User: Which surface of the transcriptional regulator MraZ does this minibinder cover?
Target: MFFFGEFNYKLDEKGRIPVPPRFRIPLKDGFFLTPGPDNCINAYSIREWQTLSEKINSAVSSPSKLRKLKRAVFGQAFPAAIDGQGRVSLPESLRLHAGIAAEAVVVGVSDHLEIWAKETWDIEKADDQEQAWQILEGLENR
Starting binder: GVEKQRKSDYRAFKILAAKFSEEDKKEFFRLFGQAYEIRKKHDDEVDMDEEDLKEFMRLYEKMYEIAERNR

In silico complex, binder last:
């Protein structure tokens, strides 16, 4: 749980964004980009990637559902690295999935990063703020 | 602004550090304070000059190591 905050960046002509300096340490040895269940790109450190794999393998209730989940998460994943200018290249297929064109927001969500199109993030952020209290209230009523 | 980000970061780090030993909490927030003194000189983290960026990342590396050993 070292990933938190939001950081707004413009993509360069090569489809790259800066990685926030504070996040470069946990990502320095490489990381994975995968399409998120929302319209965003998920970025996982090697450690968090392994944790995600363990959780998915242990959550199997149906072999067919497990195979579909593995394909969606791991089968569409890209290895990534921070380049010499402190940037990461966002694969075109992932940019299309997230609707990212000119501006992106890097958001820390505890155990990974999410990369959103700026416009989509502004809408999602407002909805999340409203729903977060409803979700928390539901947990307290359990 | 930078001060608003600092307050938000501090709040998040207080939650993270709640389970740290008192020694680790003290060291963690000492490092955070030093990193903030560098951060506040710049409009954005990515705008840091080479020397400030190197020191900022060194301080965050130590903070990350503390967080990892308390995982």
């Amino acid at each position: 749980m070292f990933f938190f905050g939001e950081f707004n960046y413009k993509l360069d002509e090569k489809g790259r964004i800066p990685v926030p300096p504070r996040f470069r340490i946990p990502l320095k040895d490489g990381f994975f980009l995968t399409p998120g269940p929302d319209n965003c790109i998920n970025a996982y450190s090697i450690r968090e990637w392994q944790t995600l794999s363990e959780k998915i393998n242990s959550a199997v209730s149906s072999p067919s559902k497990l195979r579909k989940l593995k394909r969606a998460v791991f089968g569409q994943a890209f290895p990534a690295a921070i380049d010499g200018q402190g940037r990461v290249s966002l694969p075109e297929s992932l940019r299309l999935h997230a609707g990212i064109a000119a501006e992106a927001v890097v958001v820390g969500v505890s155990d990974h990063l999410e990369i959103w199109a700026k416009e989509t993030w502004d809408i999602e952020k407002a909805d999340d703020q409203e729903q977060a209290w409803q979700i928390l209230e539901g947990l307290e009523n359990r | 602004g930078v001060e608003k980000q600092r307050k938000s970061d501090y709040r998040a780090f207080k939650i993270l550090a709640a389970k740290f030993s008192e020694e680790d909490k003290k060291e963690f927030f000492r490092l955070f304070g030093q990193a903030y003194e560098i951060r506040k000189k710049h409009d954005d983290e990515v705008d840091m000059d080479e020397e400030d960026l190197k020191e900022f990342m060194r301080l965050y590396e130590k903070m990350y190591e503390i967080a990892e050993r308390n995982r």

Advisor: It covers the target's greasy N-terminus (M1, F2, F4), the area around Y9, a stretch from P21 to K28, and the charged pair R47 and E48. Every structure and change in binding here is predicted, not measured.

User: Is E45I+E68Y an upgrade or a downgrade for binding?

Advisor: A large predicted downgrade. In the starting binder, loop residue E45 rests on target P21 and pairs with R22, while E68 in helix 3 pairs with target R47. Both charges disappear, and the variant has no reliable pose. This round cannot apportion the blame.

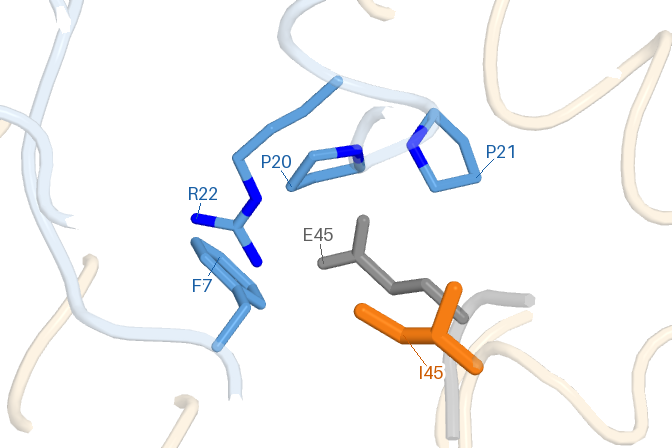
E45I overlaid on the earlier pose near target P21 and R22, with the old side chain gray, the new one orange and target residues blue. Each close-up shows one of several predicted models, with close polar atoms joined by dashes; some don't hold up in repeat predictions, and the text doesn't count them.

User: Does L16F+E45A retain less affinity than the incumbent?

Advisor: Yes, far less is predicted. Binder L16, in helix 1, originally touches target M1, but this variant cannot be placed confidently. Alanine cannot pair with R22, so losing E45 is a suspect again.

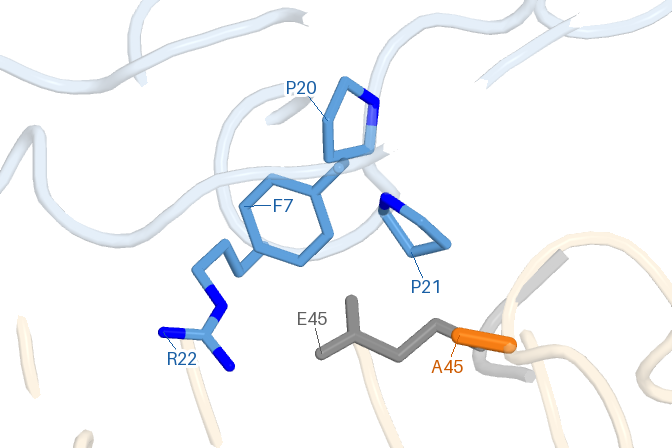
E45A near target F7, P20, P21 and R22.

User: Is Y64S a stronger binder?

Advisor: No, it is modelled as weaker. The tyrosine in helix 3 spans target F2, I25 and P26, whereas serine makes no lasting contact. It is probably too small and polar for that hydrophobic patch.

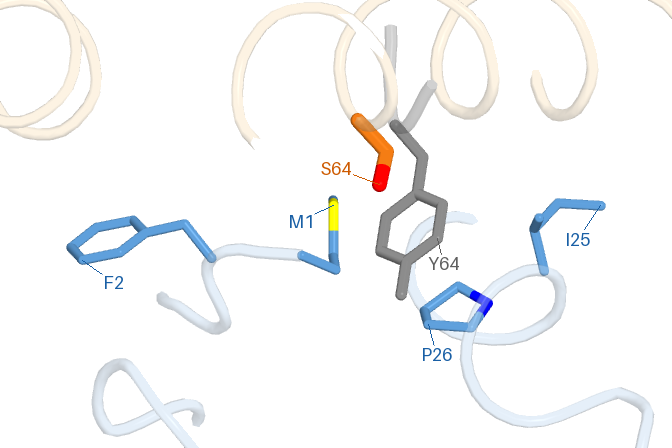
Y64S beside target F2, I25 and P26.

User: Tell me if M57H+E68H compromises binding.

Advisor: Yes, predicted binding suffers. In helix 3, H57 keeps methionine's contacts with target R24 and I25 and adds a hydrogen bond to the P21 backbone. H68 hydrogen-bonds to target R47 in place of the salt bridge. That may be a poor substitute for charge pairing, though either mutation could be responsible.

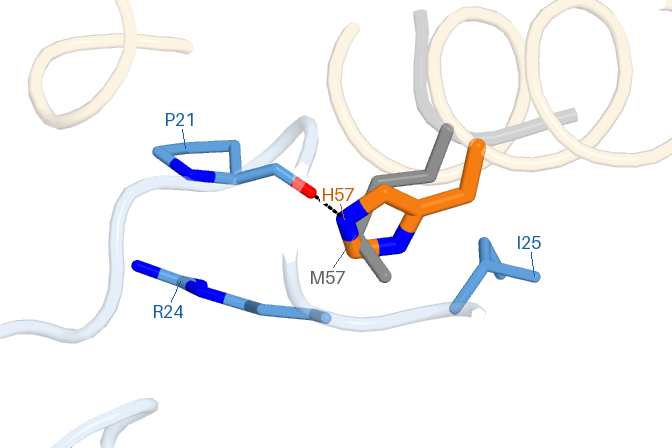
M57H beside target P21, R24 and I25.

User: Does L16F+M57F improve affinity?

Advisor: No, computed affinity drops. Binder F16 touches target F2 instead of M1, and F57 adds P21 to methionine's contacts. Meanwhile binder Y60 and Y64 lose F2, and R71 loses its bridge to target E48. The new rings may disturb existing packing.

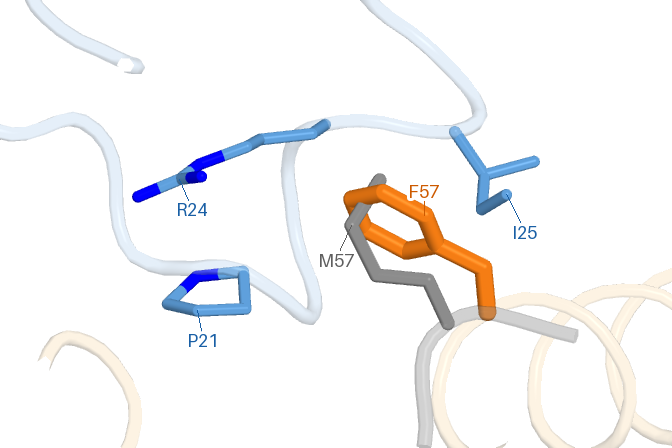
M57F beside target P21, R24 and I25.

User: Is E45I alone an upgrade or a downgrade?

Advisor: A steep downgrade in the prediction. With no dependable pose, this mutation alone is enough to reproduce the first round's result. Isoleucine could in principle pack against target P21, so the missing charge opposite R22 is the likely problem.

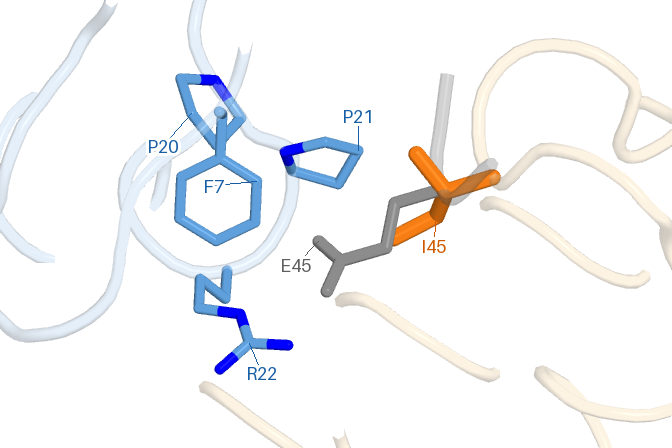
E45I overlaid on the earlier pose near target P21 and R22.

User: Does F56W retain less affinity?

Advisor: No, it is expected to retain about the same. Tryptophan lies against target P21 and R22 just as phenylalanine does in helix 3, with some contacts gained and others lost elsewhere. Either ring seems to serve, and the incumbent keeps F56.

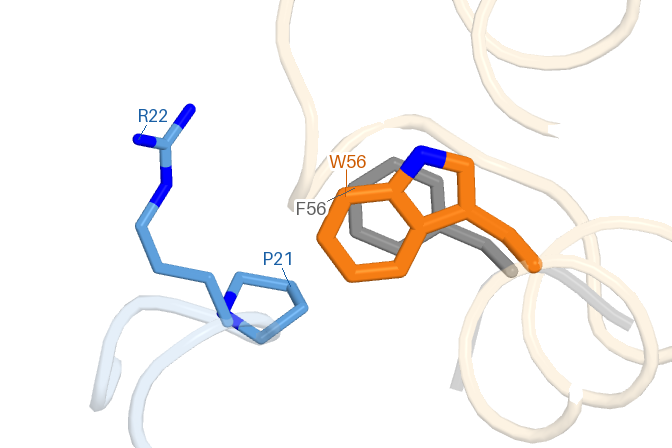
F56W against target P21 and R22.

User: Is L16W a stronger binder?

Advisor: No, it is predicted to be equivalent. Tryptophan keeps leucine's contact with target M1 and reaches F2, but binder R71 loses its bridge to E48. The extra bulk brings no net benefit, so L16 stays.

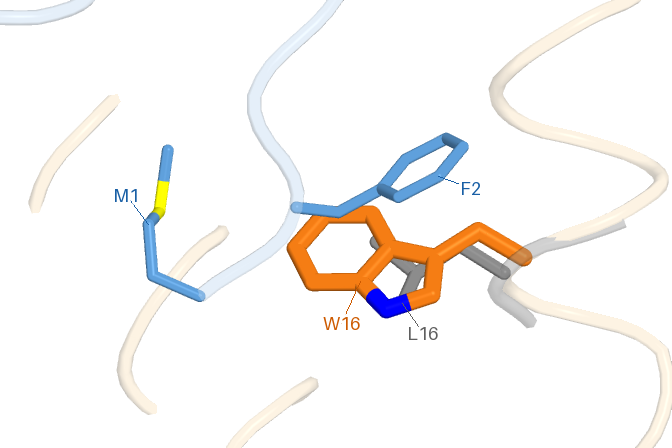
L16W beside target M1 and F2.

User: Tell me if Y60W compromises binding.

Advisor: No, modelled binding is intact and about level. Like the tyrosine in helix 3, tryptophan touches target F2 and R22, and a broad ring suits both a phenyl group and arginine's long side chain. The starting design remains the incumbent.

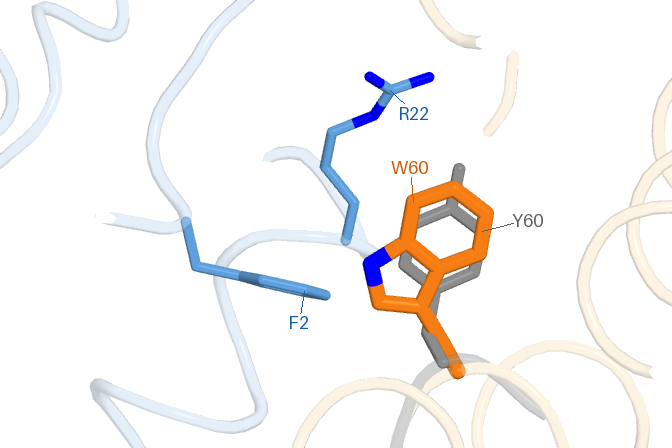
Y60W beside target F2 and R22.

User: Does E61M+M63L improve affinity?

Advisor: No, predicted affinity falls sharply. Both sit in helix 3, where E61 touches target I25 and pairs with K28, and M63 packs against F2. No trustworthy pose remains to show which change matters.

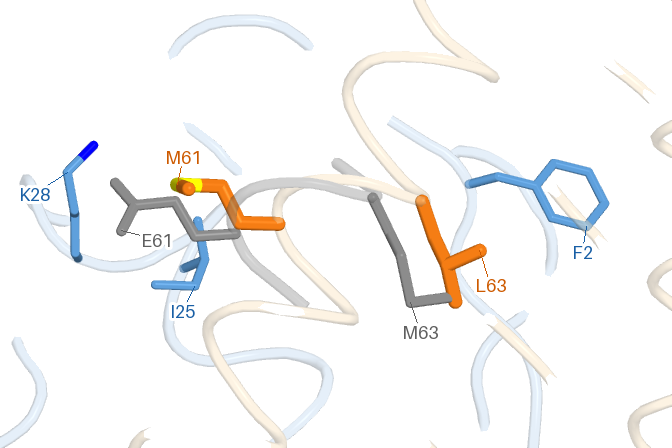
E61M+M63L near target F2, I25 and K28.

User: Is I15G+V46A an upgrade or a downgrade?

Advisor: A predicted upgrade, and the new incumbent. Binder I15 in helix 1 only grazes target M1, and glycine makes no stable contact. In the loop, position 46 keeps target Y9 but trades P21 for P18, while neighboring E45 gains target F7. A smaller side chain may let the loop settle better, but neither mutation is tested alone.

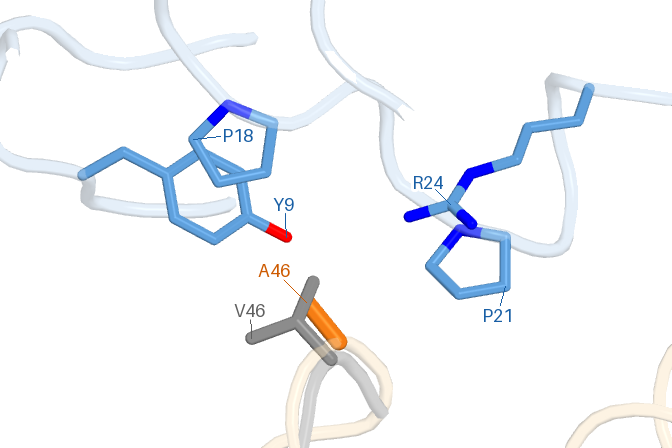
V46A among target Y9, P18, P21 and R24.

User: Does E68A retain less affinity than this incumbent?

Advisor: Yes, much less by prediction. Alanine gives up the salt bridge to target R47, and binder R71 also lets go of R47 and E48. E68 appears to secure this whole charged cluster.

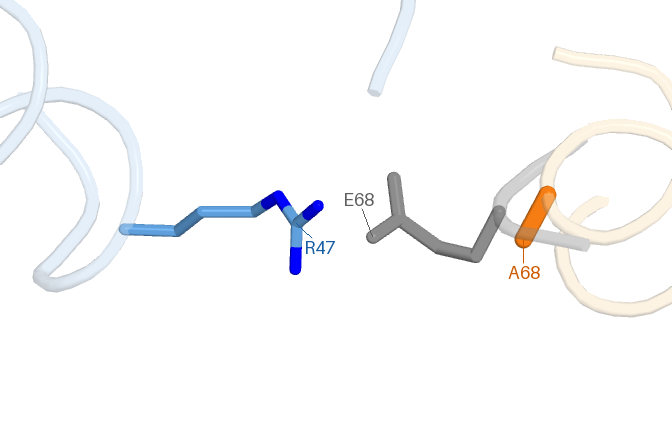
E68A opposite target R47.

User: Is E61K a stronger binder?

Advisor: Yes, it is computed to be stronger and joins the incumbent. Lysine still packs against target I25 but loses the bridge to K28, so that pairing looks dispensable. The contacts do not explain the gain.

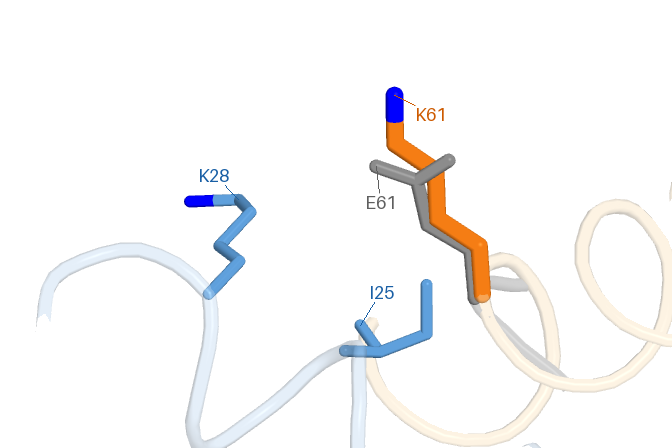
E61K near target I25 and K28.

User: Tell me if E45Y+L53M compromises binding.

Advisor: Yes, severely in the model. The incumbent's E45 touches target F7 and P21 and holds R22 through both a salt bridge and a backbone hydrogen bond. Binder L53, in helix 3, rests on P21. The variant lacks a credible pose, like every other E45 replacement, so L53M cannot be judged separately.

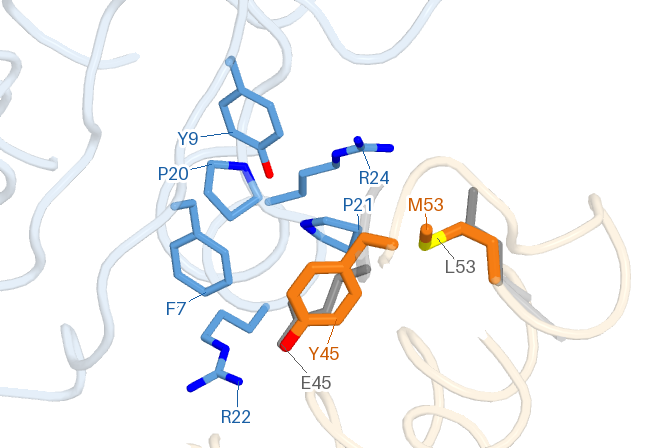
E45Y+L53M overlaid on the earlier pose near target F7, P21 and R22.

User: Does M57E+Y64V improve affinity?

Advisor: No, expected affinity drops a long way. Binder M57 packs against target P21 and R24, which glutamate only brushes. V64 keeps target F2 but loses I25 and P26, and binder R71 loses R47 and E48. Reduced hydrophobic cover is a plausible cause, consistent with Y64S, though both mutations may contribute.

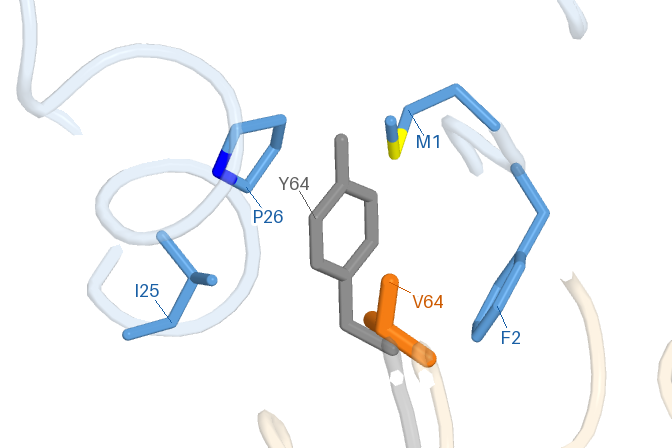
Y64V near target F2, I25 and P26.

User: Is R71Y an upgrade or a downgrade?

Advisor: A major predicted downgrade. The binder's terminal arginine lies against target R47, despite their like charges, and pairs with E48. Tyrosine moves to target F2, while binder F28, Y60 and M63 all lose touch with that residue. It probably both sacrifices a salt bridge and disrupts the packing around F2.

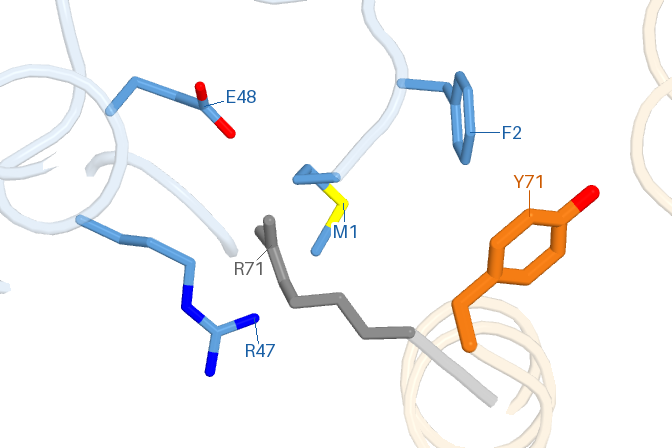
R71Y with target M1, F2, R47 and E48.

User: Which design is best overall?

Advisor: The one carrying I15G+V46A+E61K, which is predicted to bind far better than the start and has a confidently modelled interface.
Final binder: GVEKQRKSDYRAFKGLAAKFSEEDKKEFFRLFGQAYEIRKKHDDEADMDEEDLKEFMRLYKKMYEIAERNR

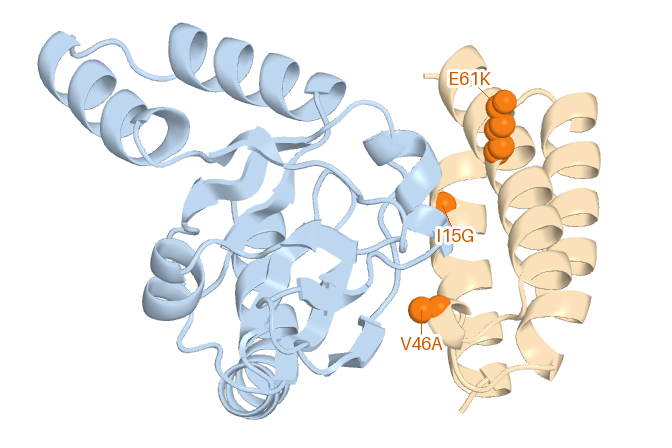
The final complex, with the target pale blue, the binder pale orange and side chains that differ from the start as orange spheres.

User: What does this target want from a binder?

Advisor: The predictions favor charge pairing at two sites: binder E45 with target R22, and binder E68 and R71 with target R47 and E48.

Between them, they favor hydrophobic cover. Binder Y64 spans target F2, I25 and P26, aromatic rings at 56 and 60 flank R22, and L53 and M57 rest on P21. Binder F13, F28 and M63 also surround F2, though their individual worth is untested. Lysine is preferred to glutamate at 61, and small residues at 15 and 46 are favored as a pair.

Avoid removing the charges at 45, 68 or 71, or shrinking Y64. Tryptophan at 16, 56 or 60 is tolerated but brings no predicted gain.